# Mutating a nanobody against an EthD domain-containing protein

The target was an EthD domain-containing protein from Alphaproteobacteria.

Target sequence: MAHATLIVTCSGGTYFDRDHYVDVHLPLALACWQRHGLESASAYFPRDADATDVSVGIYRFRDEDALHAALASAETEAVMADVPRFTDATVSRIVGTPL

Starting nanobody, numbered sequentially along the chain: DVQLVESGGGLVQAGGSLRLSCAASGFTARNYASYWGRQAPGKGREWVSGIYSANGVTAYASSVKGRFTISRDNAKNTLYLQMNNLKPEDTALYYCVKLPLKRRGGVVTPDGPTYWGQGTQVTVSS

Here is the predicted structure of the unmutated complex.
Amino acid sequence: MAHATLIVTCSGGTYFDRDHYVDVHLPLALACWQRHGLESASAYFPRDADATDVSVGIYRFRDEDALHAALASAETEAVMADVPRFTDATVSRIVGTPL
Amino acid sequence: DVQLVESGGGLVQAGGSLRLSCAASGFTARNYASYWGRQAPGKGREWVSGIYSANGVTAYASSVKGRFTISRDNAKNTLYLQMNNLKPEDTALYYCVKLPLKRRGGVVTPDGPTYWGQGTQVTVSS
């Protein structure tokens, strides 16, 4: 079974609290989605101050069925409710499968 | 050996309150998430509320927000769930979970097995 990755990009907005994202949001996501096969959560931030994207979150799941179950779960409400605590950016999602 | 033992469940009338406890023994991780889940008869498991060890941030399912309060006593290695204004739909087996975590740079992963309690029954009569 191939792993599946949820790529979450935040762009625009007026604020992004990087410390909250890494120290609070990623652990929250793991706690909420571990039962749905989440294996790791990572954050990447642009090096360029002018970048339109302000963050990229990488959420690696056991497989694609697990990823879809997580997104459809009630726990996703708790994950999304934390977002205003660190950003007002636009959130977009891409599902990818590694080789 | 790590053990999680829940207590404080019971029969209570709608509108009432209960306080659940989850005593952990042998659990020594310094970074972890703790949460309460519940399972009603014939239904799937529902995440209820969690608390993250690093800064005490809490989160709640929408169905319990404003009625339930999660807390912890680190000296006693005990997790609590104060449940107020209970409703018949809160009837379930309530269990605690501890998930050890590690952070390396910007990556958070599990740091060992997830630990589960056996649960304590909460029954809310109408």
């Amino acid at each position: 079974m191939a792993h599946a990755t949820l790529i979450v990009t935040c762009s625009g907005g007026t604020y992004f609290d990087r410390d909250h994202y890494v120290d609070v949001h990623l652990p929250l996501a793991l706690a909420c989605w571990q039962r749905h096969g989440l294996e790791s959560a990572s954050a990447y931030f642009p090096r360029d101050a002018d970048a339109t994207d302000v963050s990229v979150g990488i959420y690696r799941f056991r497989d694609e069925d697990a990823l879809h179950a997580a997104l459809a779960s009630a726990e996703t409400e708790a994950v999304m409710a934390d977002v205003p605590r660190f950003t007002d950016a636009t959130v977009s999602r891409i599902v990818g499968t590694p080789l | 050996d790590v053990q999680l033992v829940e207590s404080g469940g019971g029969l209570v009338q709608a509108g009432g309150s209960l306080r659940l406890s989850c005593a952990a023994s042998g659990f020594t991780a310094r970074n972890y998430a703790s949460y309460w889940g519940r399972q009603a008869p014939g239904k799937g498991r529902e995440w209820v509320s969690g608390i993250y060890s690093a800064n005490g941030v809490t989160a709640y399912a929408s169905s319990v927000k404003g009625r339930f309060t999660i807390s912890r006593d680190n000296a006693k290695n005990t997790l609590y769930l104060q449940m107020n204004n209970l409703k018949p739909e809160d009837t379930a087996l309530y269990y605690c979970v501890k998930l050890p975590l590690k952070r390396r740079g910007g990556v958070v992963t599990p740091d060992g097995p997830t630990y589960w309690g056996q649960g304590t029954q909460v029954t809310v009569s109408s």

All structures and binding outcomes described here were predicted by computation, and none was measured in an experiment.

## 1. R103->H

The CDR3 mutation R103->H left computed binding about the same. Arginine had rested against target V22 and formed a salt bridge with target D23. Histidine, shorter and mostly uncharged, simply lay against D23, which suggested that the salt bridge added little. The starting nanobody remained the reference, the design to beat.

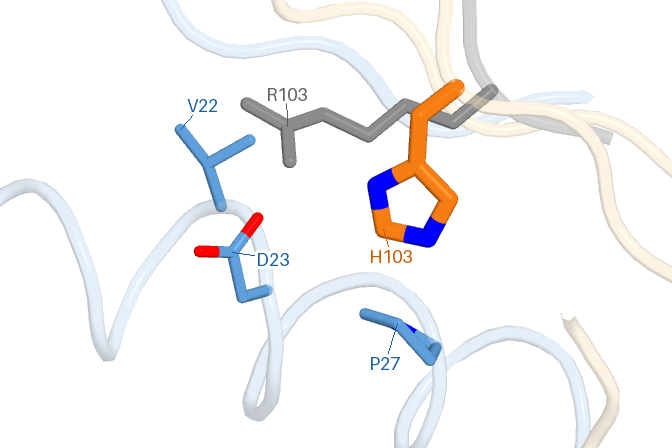
R103->H beside target V22, D23 and P27, with the old side chain in gray, the new one in orange and target residues in blue. Here and below, any dashes link polar atoms that lie close in one sampled model; the text counts only contacts that most of the models share.

## 2. T58->S

Predicted binding held steady with T58->S in CDR2. Threonine had only grazed target R85, whereas the mutant made a backbone hydrogen bond to it. The new bond brought no evident benefit, and T58 was kept.

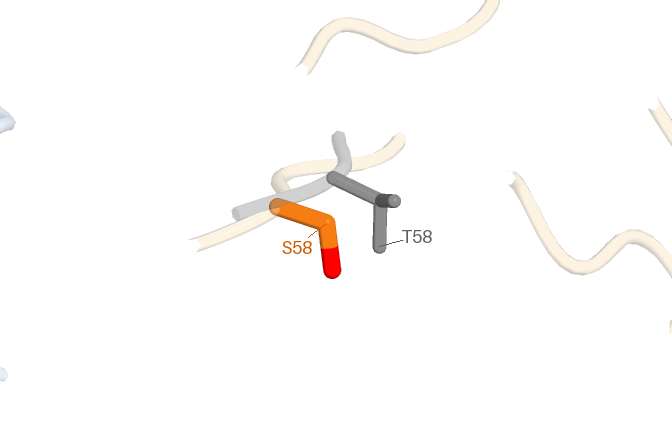
T58->S, with no target residue near enough to be drawn.

## 3. T109->F

T109->F, in CDR3, was a predicted loss and was dropped. Threonine had sat against S40 on a target strand. The mutant could not be placed reliably, so its contacts were unknown, although an aromatic ring may have been too bulky there.

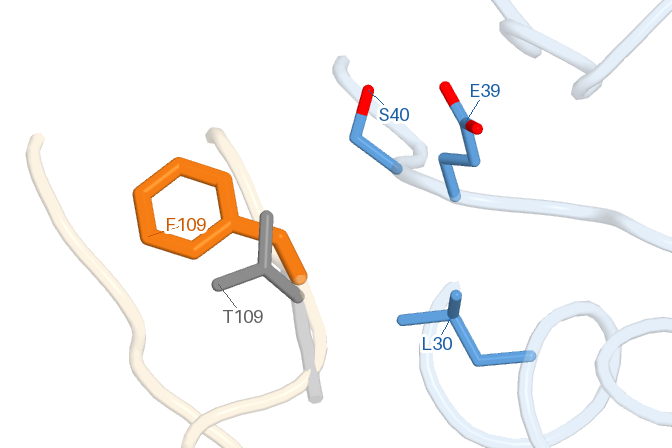
T109->F with target L30, E39 and S40.

## 4. R103->Y

With R103->Y, expected affinity was essentially unchanged. Tyrosine kept the contact with target V22 and reached P27, but the salt bridge to D23 disappeared, as did the contact between binder P110 and target L30. These changes may have balanced out or each been minor, and the reference stood.

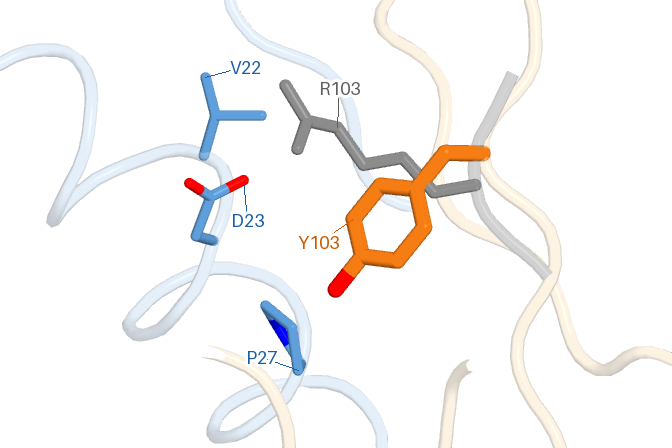
R103->Y near target V22, D23 and P27.

## 5. T109->V

T109->V made no appreciable difference to computed binding and was not adopted. Valine has nearly the shape of threonine, with a methyl in place of the hydroxyl, and it likewise leaned on target S40. The hydroxyl therefore seemed dispensable.

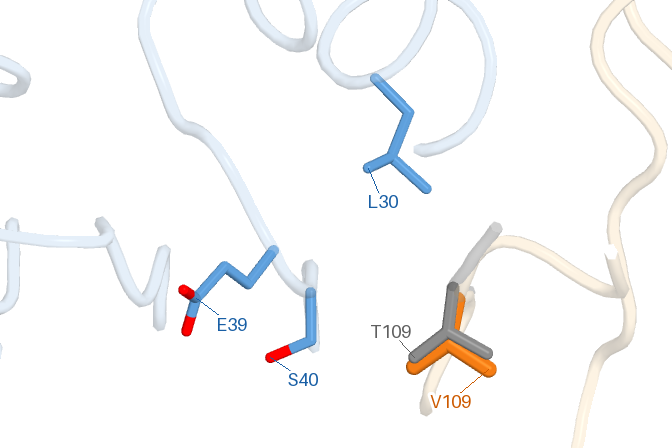
T109->V alongside target L30, E39 and S40.

## 6. A33->L

In CDR1, A33->L was predicted to destabilize the complex, so alanine stayed. Its methyl group had just brushed A31 on a target helix. Leucine might have crowded that surface, but the mutant's position was too uncertain to show a cause.

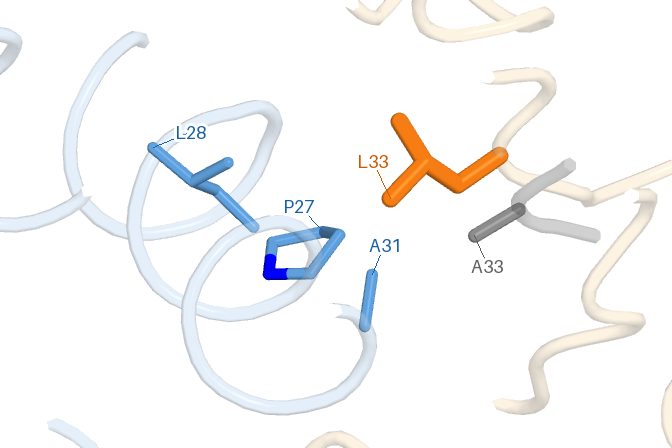
A33->L with target P27, L28 and A31.

## 7. A33->T

A smaller step at the same position, A33->T, was neutral for predicted binding. Threonine skimmed target P27 as well as A31 without settling firmly on either. There appeared to be room for a modest side chain, but the reference kept A33.

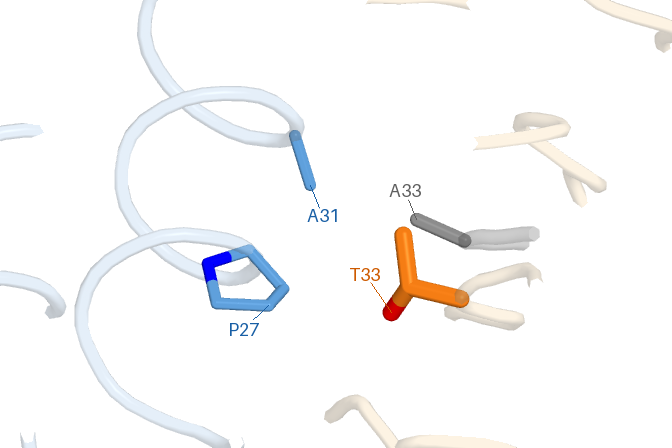
A33->T next to target P27 and A31.

## 8. Y35->D

Computed binding went down with the CDR1 mutation Y35->D, which was discarded. The binder's tyrosine had made only glancing contact with target A31 and R35. Aspartate might in principle pair with that arginine, yet no dependable model of the complex emerged. The ring perhaps mattered more than its light contacts implied.

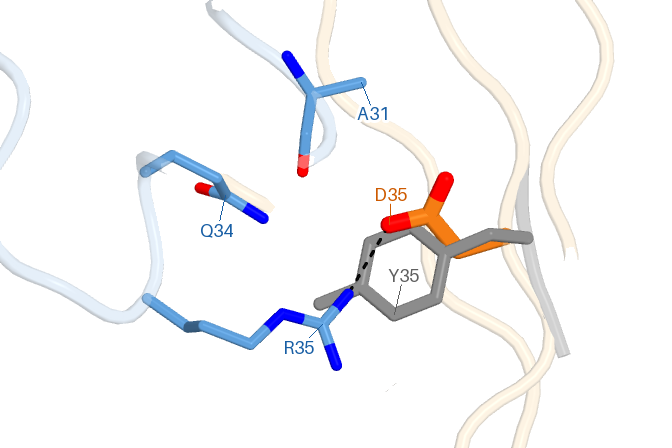
Binder Y35->D with target A31, Q34 and R35.

## 9. Y35->R

The opposite charge, Y35->R, also gave weaker predicted binding, and Y35 was retained. Again the mutant's placement was uncertain. Repulsion from target R35 was conceivable, but it could not explain the aspartate result. A reading that fitted both was that this position suited a neutral aromatic ring better than a charge.

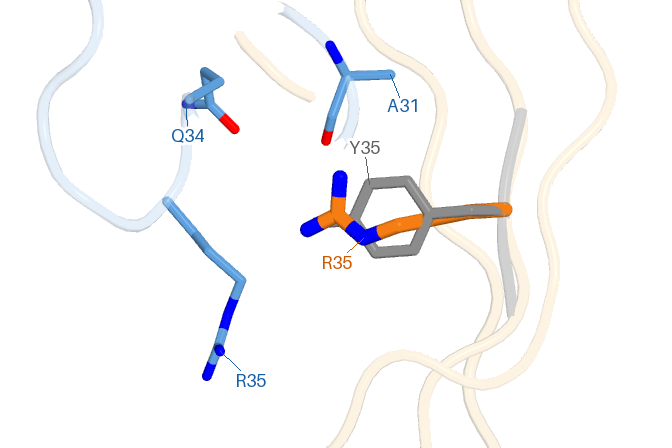
Binder Y35->R, laid onto the earlier design's pose, with target A31, Q34 and R35.

## 10. Y52->L

Y52->L, in CDR2, produced a large predicted gain. Tyrosine had lain against target P27, while leucine engaged both V24 and P27. Nearby, binder N55 gained a hydrogen bond to the backbone of target D23.

V24 and P27 lie about a helical turn apart and offer a small nonpolar patch. The more compact leucine plausibly fitted it better and let the neighboring loop approach the helix. This mutant became the reference.

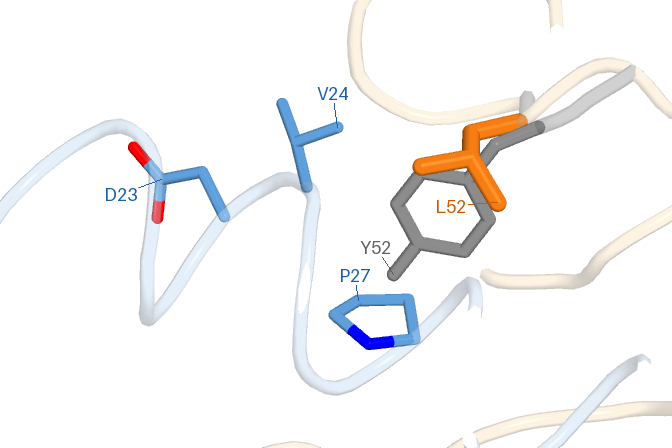
Y52->L beside target D23, V24 and P27.

## 11. T109->V

Made again, now with L52 present, T109->V left predicted affinity level with the reference. Valine met target S40 just as threonine had, reinforcing the idea that shape counted for more than polarity here. T109 stayed.

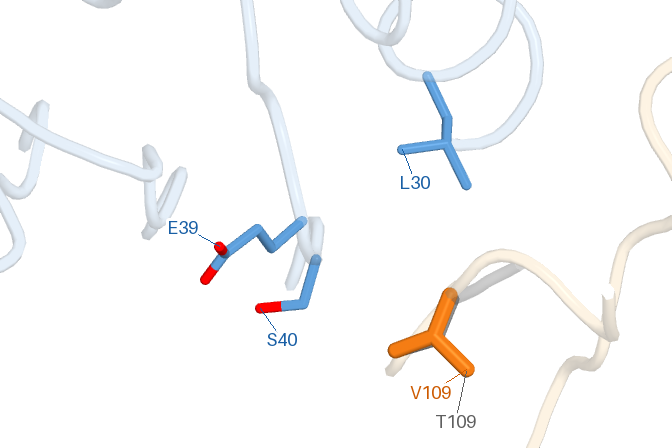
T109->V in the L52 design, with target L30, E39 and S40.

## 12. A33->F

A33->F was expected to reduce affinity and was set aside. Phenylalanine pressed on target L28 and A31, where alanine had scarcely reached A31, and binder V107 gained contact with target S42. However, binder N55 lost its hydrogen bond to the target D23 backbone. Taken with the leucine result, this suggested that bulk at position 33 disturbed the surrounding fit, even when it added contacts.

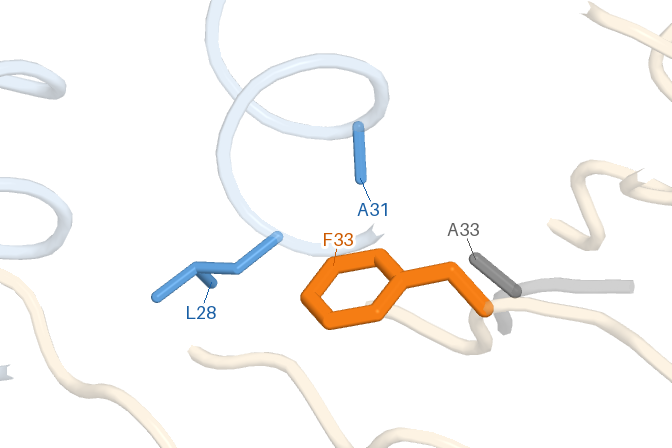
A33->F with target L28 and A31.

## 13. L101->M

Computed binding went up with L101->M in CDR3. Methionine covered the same target residues as leucine, P27 and L30, while binder V107 picked up contact with target S42. The flexible, unbranched side chain may have let the loop settle more comfortably, though the contacts did not establish this. M101 joined L52 in the reference.

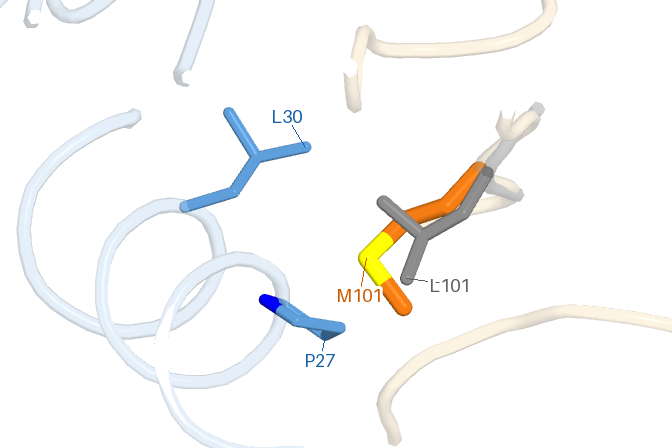
L101->M near target P27 and L30.

## 14. M101->W

Predicted binding was weaker after M101->W, so methionine remained. Tryptophan held on to target P27 but not L30. Binder R103 gained a hydrogen bond to the target V22 backbone, while binder N55 lost its bond to target D23 and binder V108 parted from target P27. The large, rigid ring probably shifted its neighbors.

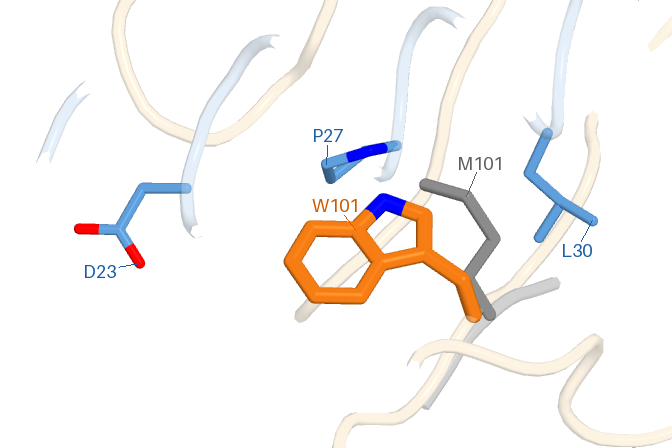
M101->W with target D23, P27 and L30.

## 15. L99->F

The CDR3 mutation L99->F was predicted to stabilize the complex. Phenylalanine preserved leucine's contacts with target L30 and Q34 and added A31. Binder A33 also closed on target A31, and binder Y35 and framework W47 came against target R35.

In exchange, binder W47, L52 and A59 lost contact with target C32, V24 and L28, respectively. The flat ring seemed to cover this face of the helix well enough to outweigh those losses, and F99 was carried into the reference.

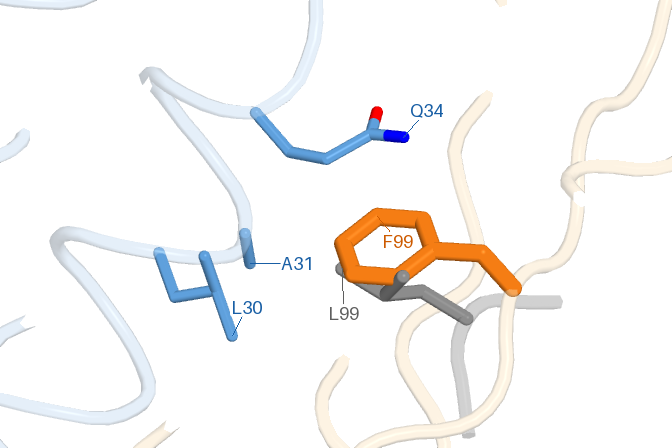
L99->F alongside target L30, A31 and Q34.

## 16. F99->Y

Adding a hydroxyl through F99->Y brought a predicted loss. Tyrosine still spanned target L30, A31 and Q34, but its surroundings changed. Binder Y35 hydrogen-bonded to target Q34, binder R45 made a backbone hydrogen bond to target R35, and binder W47 returned to target C32.

Meanwhile, binder A33 drew back from target A31, and binder Y35 and W47 from target R35. The new polar contacts apparently did not repay the lost packing, and F99 was kept.

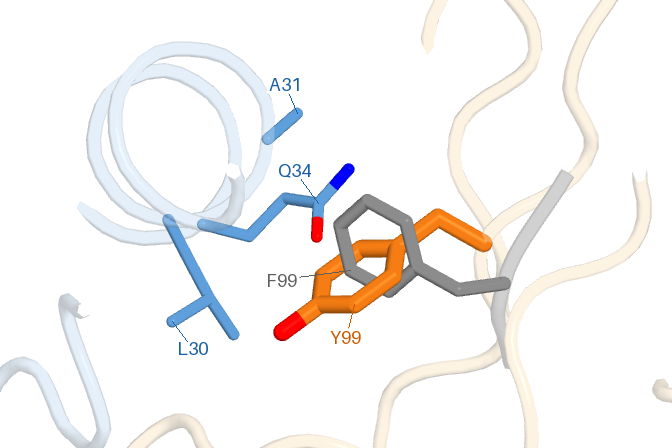
F99->Y with target L30, A31 and Q34.

## 17. F99->M

F99->M lowered computed binding and was not retained. Methionine also reached target L30, A31 and Q34, and binder L52 and M101 regained target V24 and P27, respectively. Yet binder Y35 and W47 again left target R35, and the backbone hydrogen bond between binder G106 and target A43 was lost. Since leucine, tyrosine and methionine all lacked the aromatic packing around R35, phenylalanine's advantage may have lain partly in positioning its neighbors.

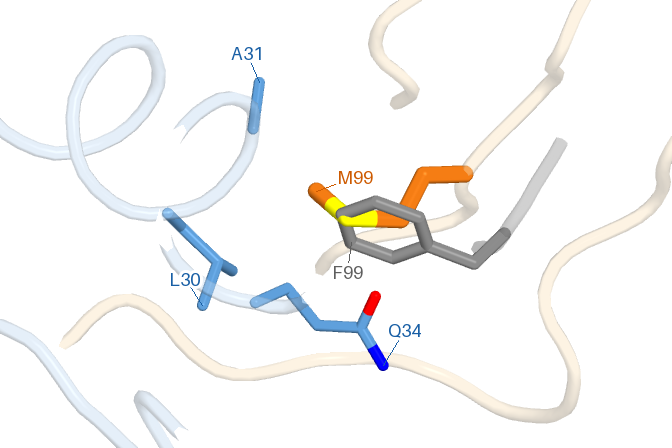
F99->M beside target L30, A31 and Q34.

## 18. R103->S

Expected affinity hardly moved with R103->S, and the reference was unchanged. Serine gave up both the contact with target V22 and the salt bridge to D23, only just reaching P27. Exposed salt bridges often yield little because water already solvates both charges well, which could explain why histidine, tyrosine and serine were all tolerated.

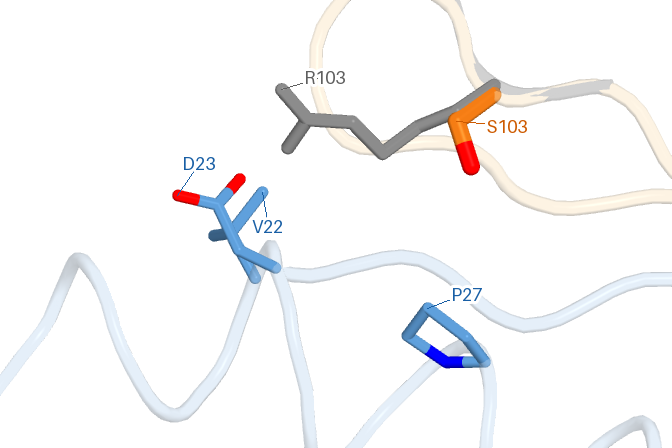
R103->S with target V22, D23 and P27.

## The final design and what the target favors

The best design carried Y52->L/L99->F/L101->M, and its predicted binding was far stronger than that of the starting nanobody.

Final sequence: DVQLVESGGGLVQAGGSLRLSCAASGFTARNYASYWGRQAPGKGREWVSGILSANGVTAYASSVKGRFTISRDNAKNTLYLQMNNLKPEDTALYYCVKFPMKRRGGVVTPDGPTYWGQGTQVTVSS

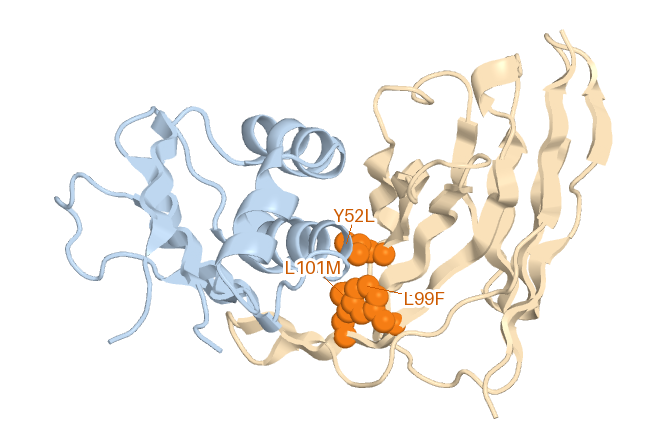
The whole final complex, with the target in pale blue, the binder in pale orange and the side chains changed from the start as orange spheres.

In the confidently modelled final interface, the predictions favored well-fitted nonpolar side chains along the target's helical surface from V24 to Q34. On the binder, that meant leucine at 52 against target P27 and L28, phenylalanine at 99 across target L30, A31 and Q34, and methionine at 101 on target L30. They also favored a small residue at binder position 33 and keeping binder Y35, which joined W47 against target R35.

Binder G106 and V108 made backbone hydrogen bonds to the target strand at A43 and A41, while binder N55, S62 and T114 bonded to target D23, E77 and Q34. These binder positions were never mutated, so their preferences remained untested. Position 109 accepted either compact, branched residue, threonine or valine, position 58 accepted serine, and position 103 did not need its charge.

The predictions argued against bulk at binder positions 33 and 109, either charge at 35, tryptophan at 101, and tyrosine or methionine in place of F99. Added contacts alone did not ensure stronger predicted binding, which seemed to depend on how each side chain fitted together with its neighbors.